Researcher: The target is ureidoglycolate lyase from Cocleimonas.

Target sequence: MIELTAKPLTAQAFSAFGDVVDIESASKTFSMNYDMATRYYDLADIDVNDNGGNTCISLVKSKAVKLPFEATMMEYHPFGSQLFHPLGNIPFLILVAPPAEKLDIDKLELFISNGRQGVNYRKGAWHHYLIPLQEDSDFIVVDHIADDDNCVETELDTKVVLKL

Starting minibinder sequence: STLAEDEAELAELEMTLSMQEFLRGFFQSKLAQAQEELANGEGSAEDNRKAIEKNRSLLEFLSESMPETRAKMAEARARIAAN

The two are predicted to dock like this:
């Protein structure tokens, strides 16, 4: 049995798995629209063009989970990155492992978003589906669309329990 | 463990506790909102009862994990002080 306690989502800690969509991740910050707006620039590297793929934007409405949560599967997307950003400032858990041909359960890491941060999973990074902690949790998703099969799943053969 | 390792561990635990405190405030706010709506007959009573139950469970979970984080911080501080 593996128990994982969530740690704060930061770009440095998440760097092996992808990008953190957060104002603190901006490469530069500047005023625009006659000082009516501030732009936090270049937060994520969207990588969706394998197999002649294109950008797909979706909205996802997700159910809340109950803690402690037992994770039973992980997945990755071999042909594209996948961005999830919450709408409505909703905290959610993020379970990941670095890209590898086979999931290395000893490299699982658990993060918690404060609801003002999203993630962009790097192509091939292992992750669990959305794990929000409030009902009616909505996300914008930016990922790969092509005529291919862009999801590889594996079952966990060890009990993995997620905690705050 | 080295002094540098203990100091890094303490910094990570401090960030974790800060996030746990934020989450506790967030869940307390959601609980209070659902309780007020239920009391005023606003929105769906079933949805508000579900929100109350879920946020109470999350708060109970944090009430168990936050002391554990604090205990780990105390242990790291003791190792730093002994160096």
């Amino acid at each position: 049995m593996i128990e994982l306690t969530a740690k704060p989502l930061t770009a440095q800690a998440f760097s092996a798995f992808g990008d953190v969509v957060d104002i603190e991740s901006a490469s530069k910050t500047f005023s625009m629209n006659y000082d009516m707006a501030t732009r936090y620039y270049d937060l994520a590297d969207i990588d969706v063009n394998d197999n002649g793929g294109n950008t797909c934007i979706s909205l996802v409405k997700s159910k809340a989970v109950k803690l402690p949560f037992e994770a039973t599967m992980m997945e990755y997307h071999p042909f594209g990155s996948q961005l999830f950003h919450p709408l409505g400032n909703i905290p959610f858990l993020i379970l990941v492992a670095p890209p590898a041909e086979k999931l290395d359960i000893d490299k699982l890491e658990l993060f918690i978003s404060n609801g003002r941060q999203g993630v962009n999973y790097r192509k091939g990074a292992w992750h669990h589906y959305l794990i929000p902690l409030q009902e009616d949790s909505d996300f914008i998703v930016v990922d790969h669309i092509a005529d291919d099969d862009n999801c590889v799943e594996t079952e966990l053969d060890t009990k993995v329990v997620l905690k705050l | 463990s080295t002094l540098a390792e203990d100091e890094a561990e303490l910094a990570e635990l401090e960030m974790t506790l800060s996030m746990q405190e934020f989450l506790r405030g967030f869940f307390q706010s959601k609980l209070a909102q659902a309780q007020e709506e239920l009391a005023n007959g606003e929105g769906s009573a079933e949805d508000n009862r579900k929100a109350i139950e879920k946020n109470r469970s999350l708060l109970e979970f944090l009430s168990e994990s936050m002391p554990e984080t604090r205990a780990k911080m105390a242990e790291a501080r003791a190792r730093i002080a002994a160096n």

Modeller: Every structure and every verdict on binding here is computed rather than measured.

Researcher: The first trial is M19Q, in the binder's first helix. How does it compare with the starting design, our reference?

Modeller: It ranks worse. M19 lies against the target's P8, I112 and N114, and with glutamine the prediction finds no reliable binding arrangement. Glutamine has a similar reach, but its polar amide probably suits this partly hydrophobic patch less well.

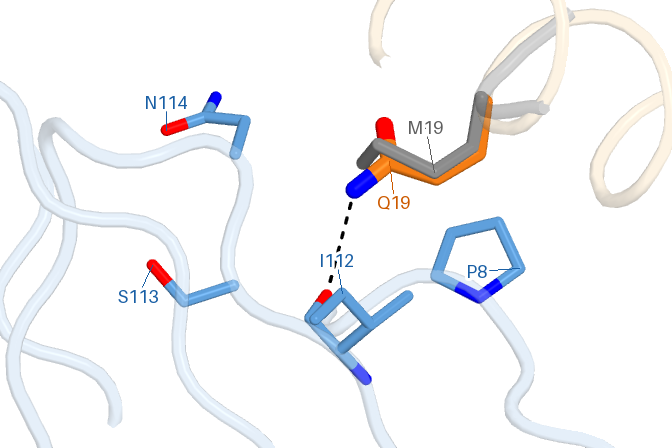
M19Q beside target residues P8, I112 and N114, with the old side chain gray, the new one orange and the target's residues blue. Throughout, dashed lines are the polar contacts of just the one model drawn; only those that persist from model to model count as bonds in the text.

Researcher: What about S65G, in the second helix?

Modeller: It ranks about the same, so serine stays. Its hydrogen bond to the backbone of target L164 gives way to a glancing contact from glycine, which suggests that the bond contributes little.

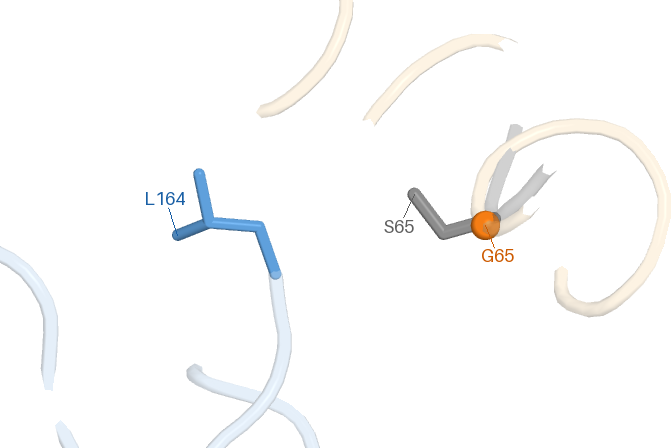
S65G next to target residue L164.

Researcher: How does T16L fare in the first helix?

Modeller: It comes out far behind in the prediction. T16 only grazes the target's A6, K7 and P8, yet the leucine variant cannot be placed with confidence. There may be no room for a larger side chain beside that loop.

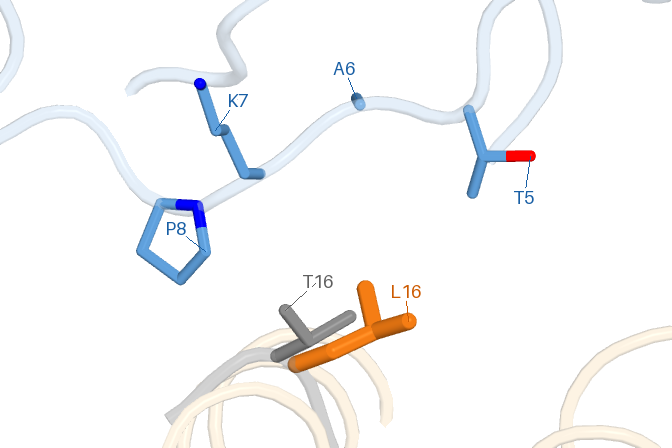
T16L with target residues T5, A6, K7 and P8.

Researcher: And M15Q together with M19F, on the same helix?

Modeller: The pair ranks far lower. Both methionines rest on target P8, with M19 also reaching I112 and N114, and the new contacts are uncertain. Added polarity at 15 or a rigid ring at 19 could be responsible, but this trial cannot separate them.

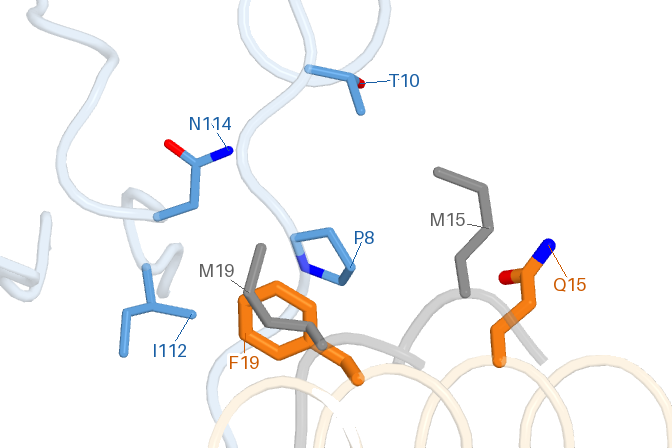
M15Q and M19F near target residues P8, T10, I112 and N114.

Researcher: What does M19I do on its own?

Modeller: It is predicted to destabilize the complex greatly. No dependable arrangement replaces methionine's packing on target P8, I112 and N114. Isoleucine is hydrophobic too, but shorter and branched near the backbone. Taken with the other substitutions here, that suggests the site needs a side chain that is long and flexible as well as nonpolar.

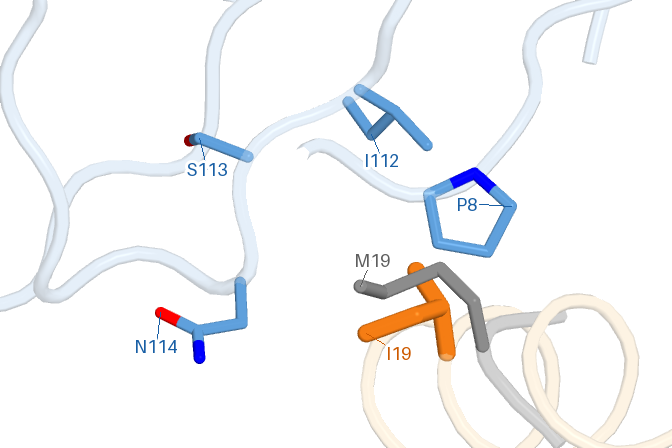
M19I among target residues P8, I112, S113 and N114.

Researcher: Further along that helix, what happens with F26W?

Modeller: The design ranks far worse. F26 sits against the target's P91 and Q134, whereas the tryptophan variant has no convincing fit. Aromatic rings often pack well on proline, but the larger indole may overfill this space.

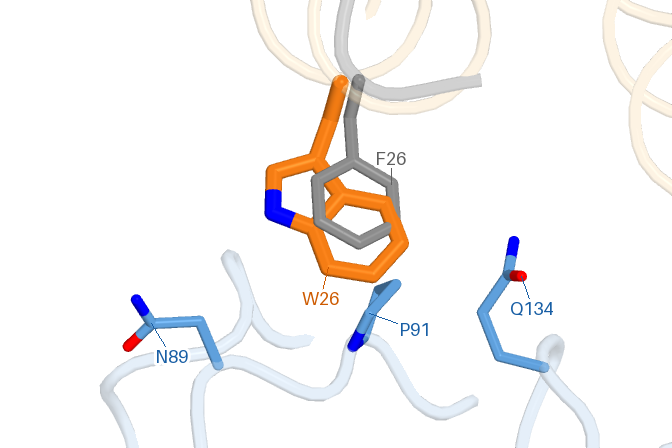
F26W beside target residues N89, P91 and Q134.

Researcher: The next trial combines S57Y and E68Q in the second helix. What is the result?

Modeller: It falls far behind in the prediction. In the reference, S57 has no consistent target contact and E68 only brushes target K163. The variant's placement is uncertain, and these sparse contacts neither explain the drop nor single out a substitution.

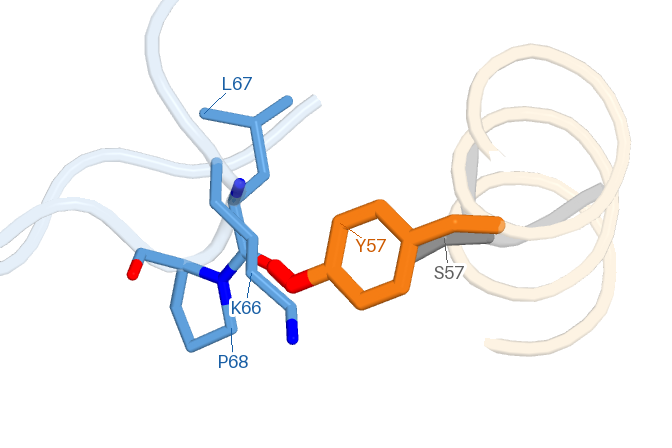
S57Y near target residues K66, L67 and P68.

Researcher: How about E12S, early in the first helix?

Modeller: That ranks lower. E12 forms a salt bridge with target K7, and the serine variant yields no trustworthy arrangement. Serine is uncharged and probably too short to reach the lysine.

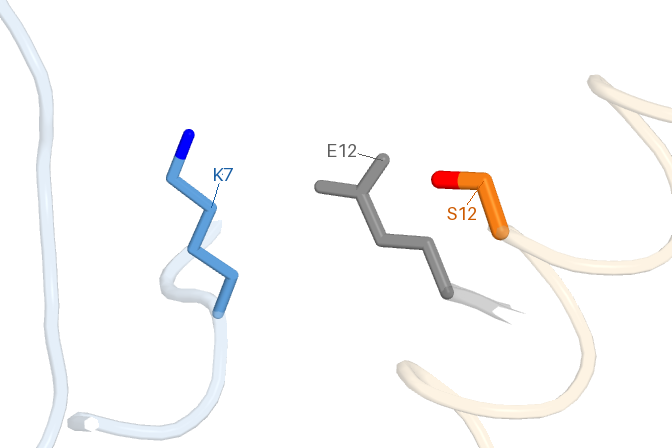
E12S with target residue K7.

Researcher: And K30Y, later in that helix?

Modeller: A large destabilization of the complex is predicted, so the starting design remains the reference. K30 makes only light contact with target Q134, and where tyrosine would sit is unresolved. Its ring might crowd the interface, though the contacts don't establish that.

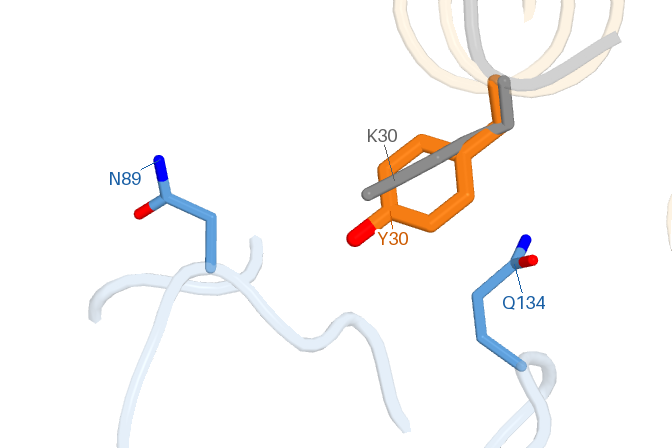
K30Y near target residues N89 and Q134.

Researcher: What does K54L do in the second helix?

Modeller: It ranks far better and becomes the reference. K54 lies against target E135 and forms a salt bridge with it, while leucine packs against Q134 instead. Elsewhere, binder E53 gains a salt bridge with target K66, and binder D47 comes close to the like-charged target D136. Leucine is cheaper to shield from water than lysine, which, with the new charge pair, may outweigh both the lost bridge and that repulsion.

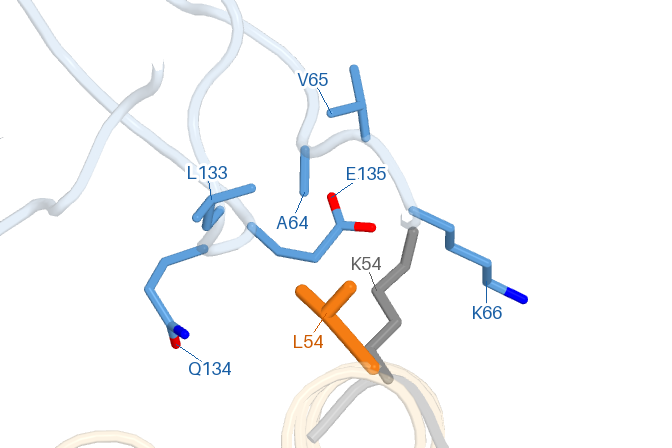
K54L among target residues A64, K66, L133, Q134 and E135.

Researcher: With L54 in place, how do F27L and F61Y fare, one on each helix?

Modeller: They rank worse and are not kept. F27 packs against target L133 and L164, whereas leucine only skims L133 and Q134. Y61 keeps phenylalanine's contacts with target L67, P68, K163 and L164 and adds a hydrogen bond to the L164 backbone. Binder M19 gains contact with target I112, but binder L62 loses L164. Thinner packing around L164 is a plausible cause, though neither substitution can be blamed alone.

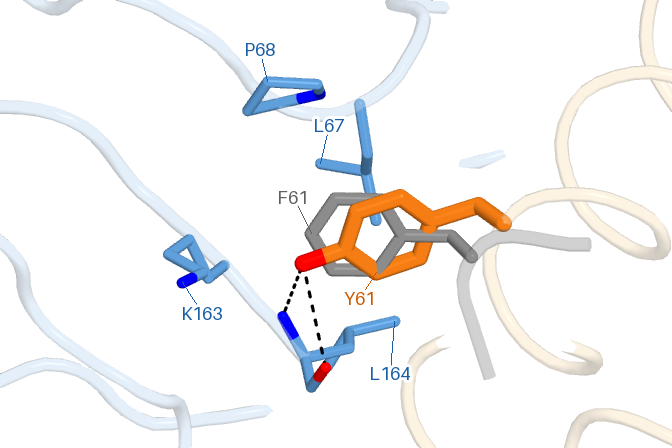
F61Y with target residues L67, P68, K163 and L164.

Researcher: What about F61D by itself?

Modeller: It comes out ahead in the prediction and is carried forward. Aspartate still touches target L67 and K163, gives up the ring's packing on P68 and L164, and hydrogen-bonds to the L164 backbone. Binder L23 also gains contact with target I112, and binder L54 with target K66. Tyrosine reaches that backbone too, so the bond may be only part of the reason: a smaller side chain could let both helices settle more snugly.

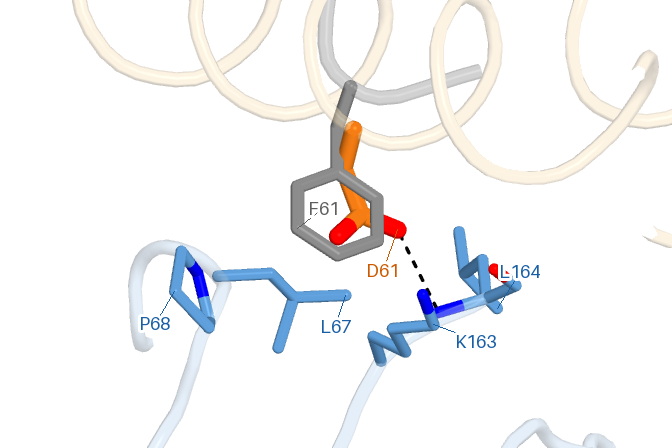
F61D beside target residues L67, P68, K163 and L164.

Researcher: How does L54N compare with that reference?

Modeller: It ranks lower, so leucine stays. Leucine's packing on target A64, K66 and Q134 is exchanged for a hydrogen bond to the L133 backbone. Binder L23, K30 and D61 also lose their packing on target L164, Q134 and K163, respectively. With leucine ahead of both lysine and asparagine, nonpolar packing seems worth more here than a polar bond.

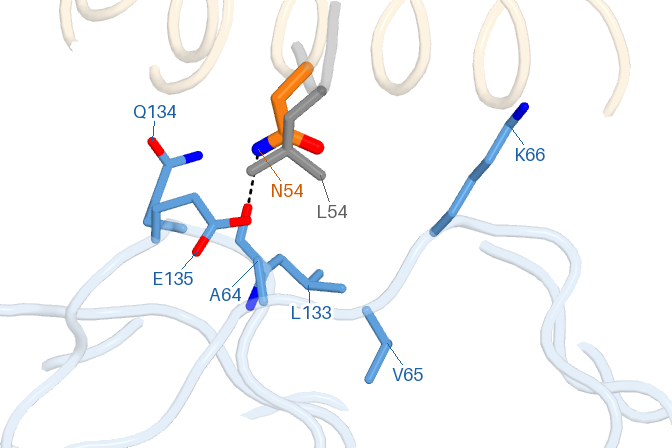
L54N among target residues A64, K66, L133 and Q134.

Researcher: And E53Y, at the neighbouring position?

Modeller: The ranking is essentially unchanged, and the reference keeps E53. Glutamate both lies along target K66 and pairs with its charge, while tyrosine retains only the packing. Either the salt bridge adds little, or a ring against the lysine's hydrocarbon chain makes up for it.

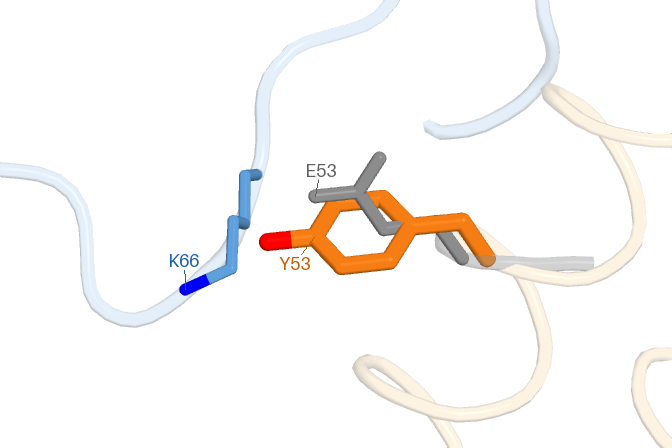
E53Y next to target residue K66.

Researcher: What happens with E12Q in the first helix plus N55A in the second?

Modeller: They come out level in the prediction, and neither is adopted. Q12 rests against target K7 without the salt bridge, and A55 loses asparagine's hydrogen bond to target Q134. Binder F26 and K30 also lose packing on Q134, as does binder F27 on target L164. The contacts don't explain why this costs so little. Set beside E12S, it hints that reach matters more than charge at 12, although the backgrounds differ.

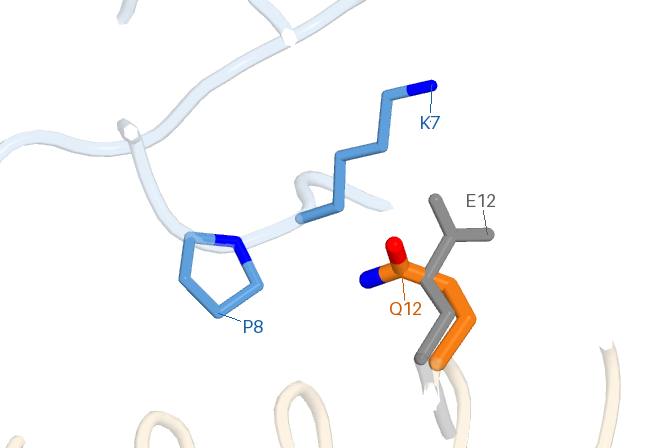
E12Q near target residues K7 and P8.

Researcher: How does L23R fare, in the middle of the first helix?

Modeller: It is predicted to destabilize the complex severely. L23 nestles among the target's P91, I112 and L164, and with arginine no credible arrangement emerges. A long, charged side chain is probably hard to bury among those nonpolar residues.

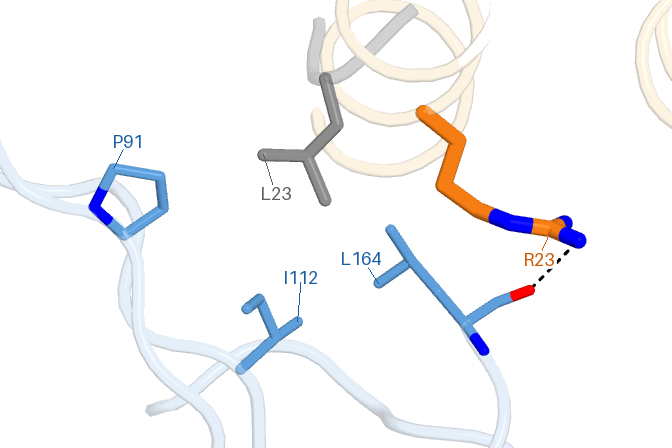
L23R among target residues P91, I112 and L164.

Researcher: What about F22Y in the first helix together with D61N in the second?

Modeller: The pair ranks higher and becomes the reference. Y22 preserves the ring's contact with target N114 and adds a hydrogen bond to R116, plausibly through its hydroxyl. N61 keeps the contact with target L67 and the bond to the L164 backbone, while packing on L164 in place of K163. Its neutral amide can donate as well as accept hydrogen bonds, which may suit that backbone. Either substitution, or both, could account for the gain.

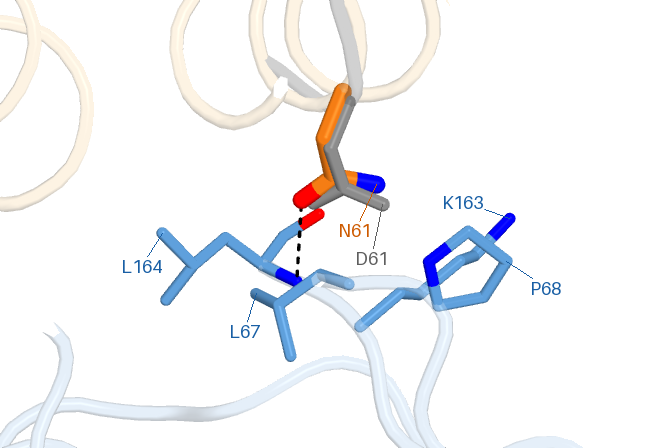
D61N with target residues L67, P68, K163 and L164.

Researcher: Which design is best overall?

Modeller: The one that differs from the start by F22Y, K54L and F61N. It ranks far better than the starting design, and its interface is predicted with confidence.

Final sequence: STLAEDEAELAELEMTLSMQEYLRGFFQSKLAQAQEELANGEGSAEDNRKAIELNRSLLENLSESMPETRAKMAEARARIAAN

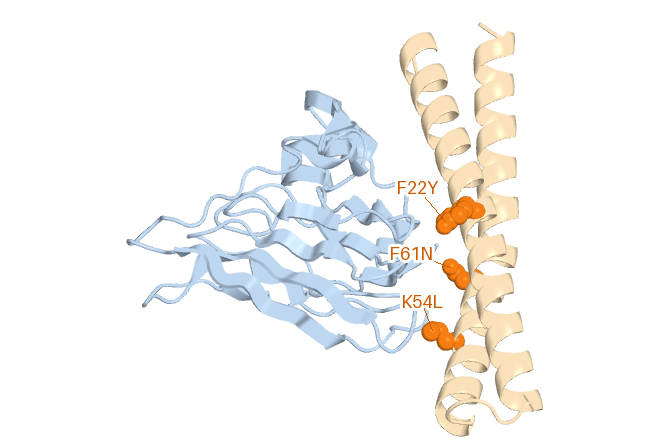
The whole final complex, with the target pale blue, the binder pale orange and the side chains that differ from the start as orange spheres.

Researcher: So what does this target want from a binder?

Modeller: The predictions favor closely fitted nonpolar packing from the first helix: flexible methionine at 19 against target P8 and N114, leucine at 23 among P91, I112 and L164, and phenylalanine at 26 on P91. Binder M15 and F27 extend that surface, though each is changed only as part of a pair. At 12, they favor a side chain long enough to reach target K7.

On the second helix, they favor leucine at 54, against target A64, K66 and Q134, and a small polar residue at 61 that bonds to the L164 backbone. Asparagine there is favored in combination with tyrosine at 22, which reaches target R116. Binder L58 and L62 add hydrophobic contacts but are untested, while 53 tolerates tyrosine and 65 glycine.

They disfavor arginine at 23, glutamine or isoleucine at 19, serine at 12, and lysine or asparagine at 54. They also argue against extra bulk at 16, 26 and 30, so even a residue that hardly meets the target may have little room to grow.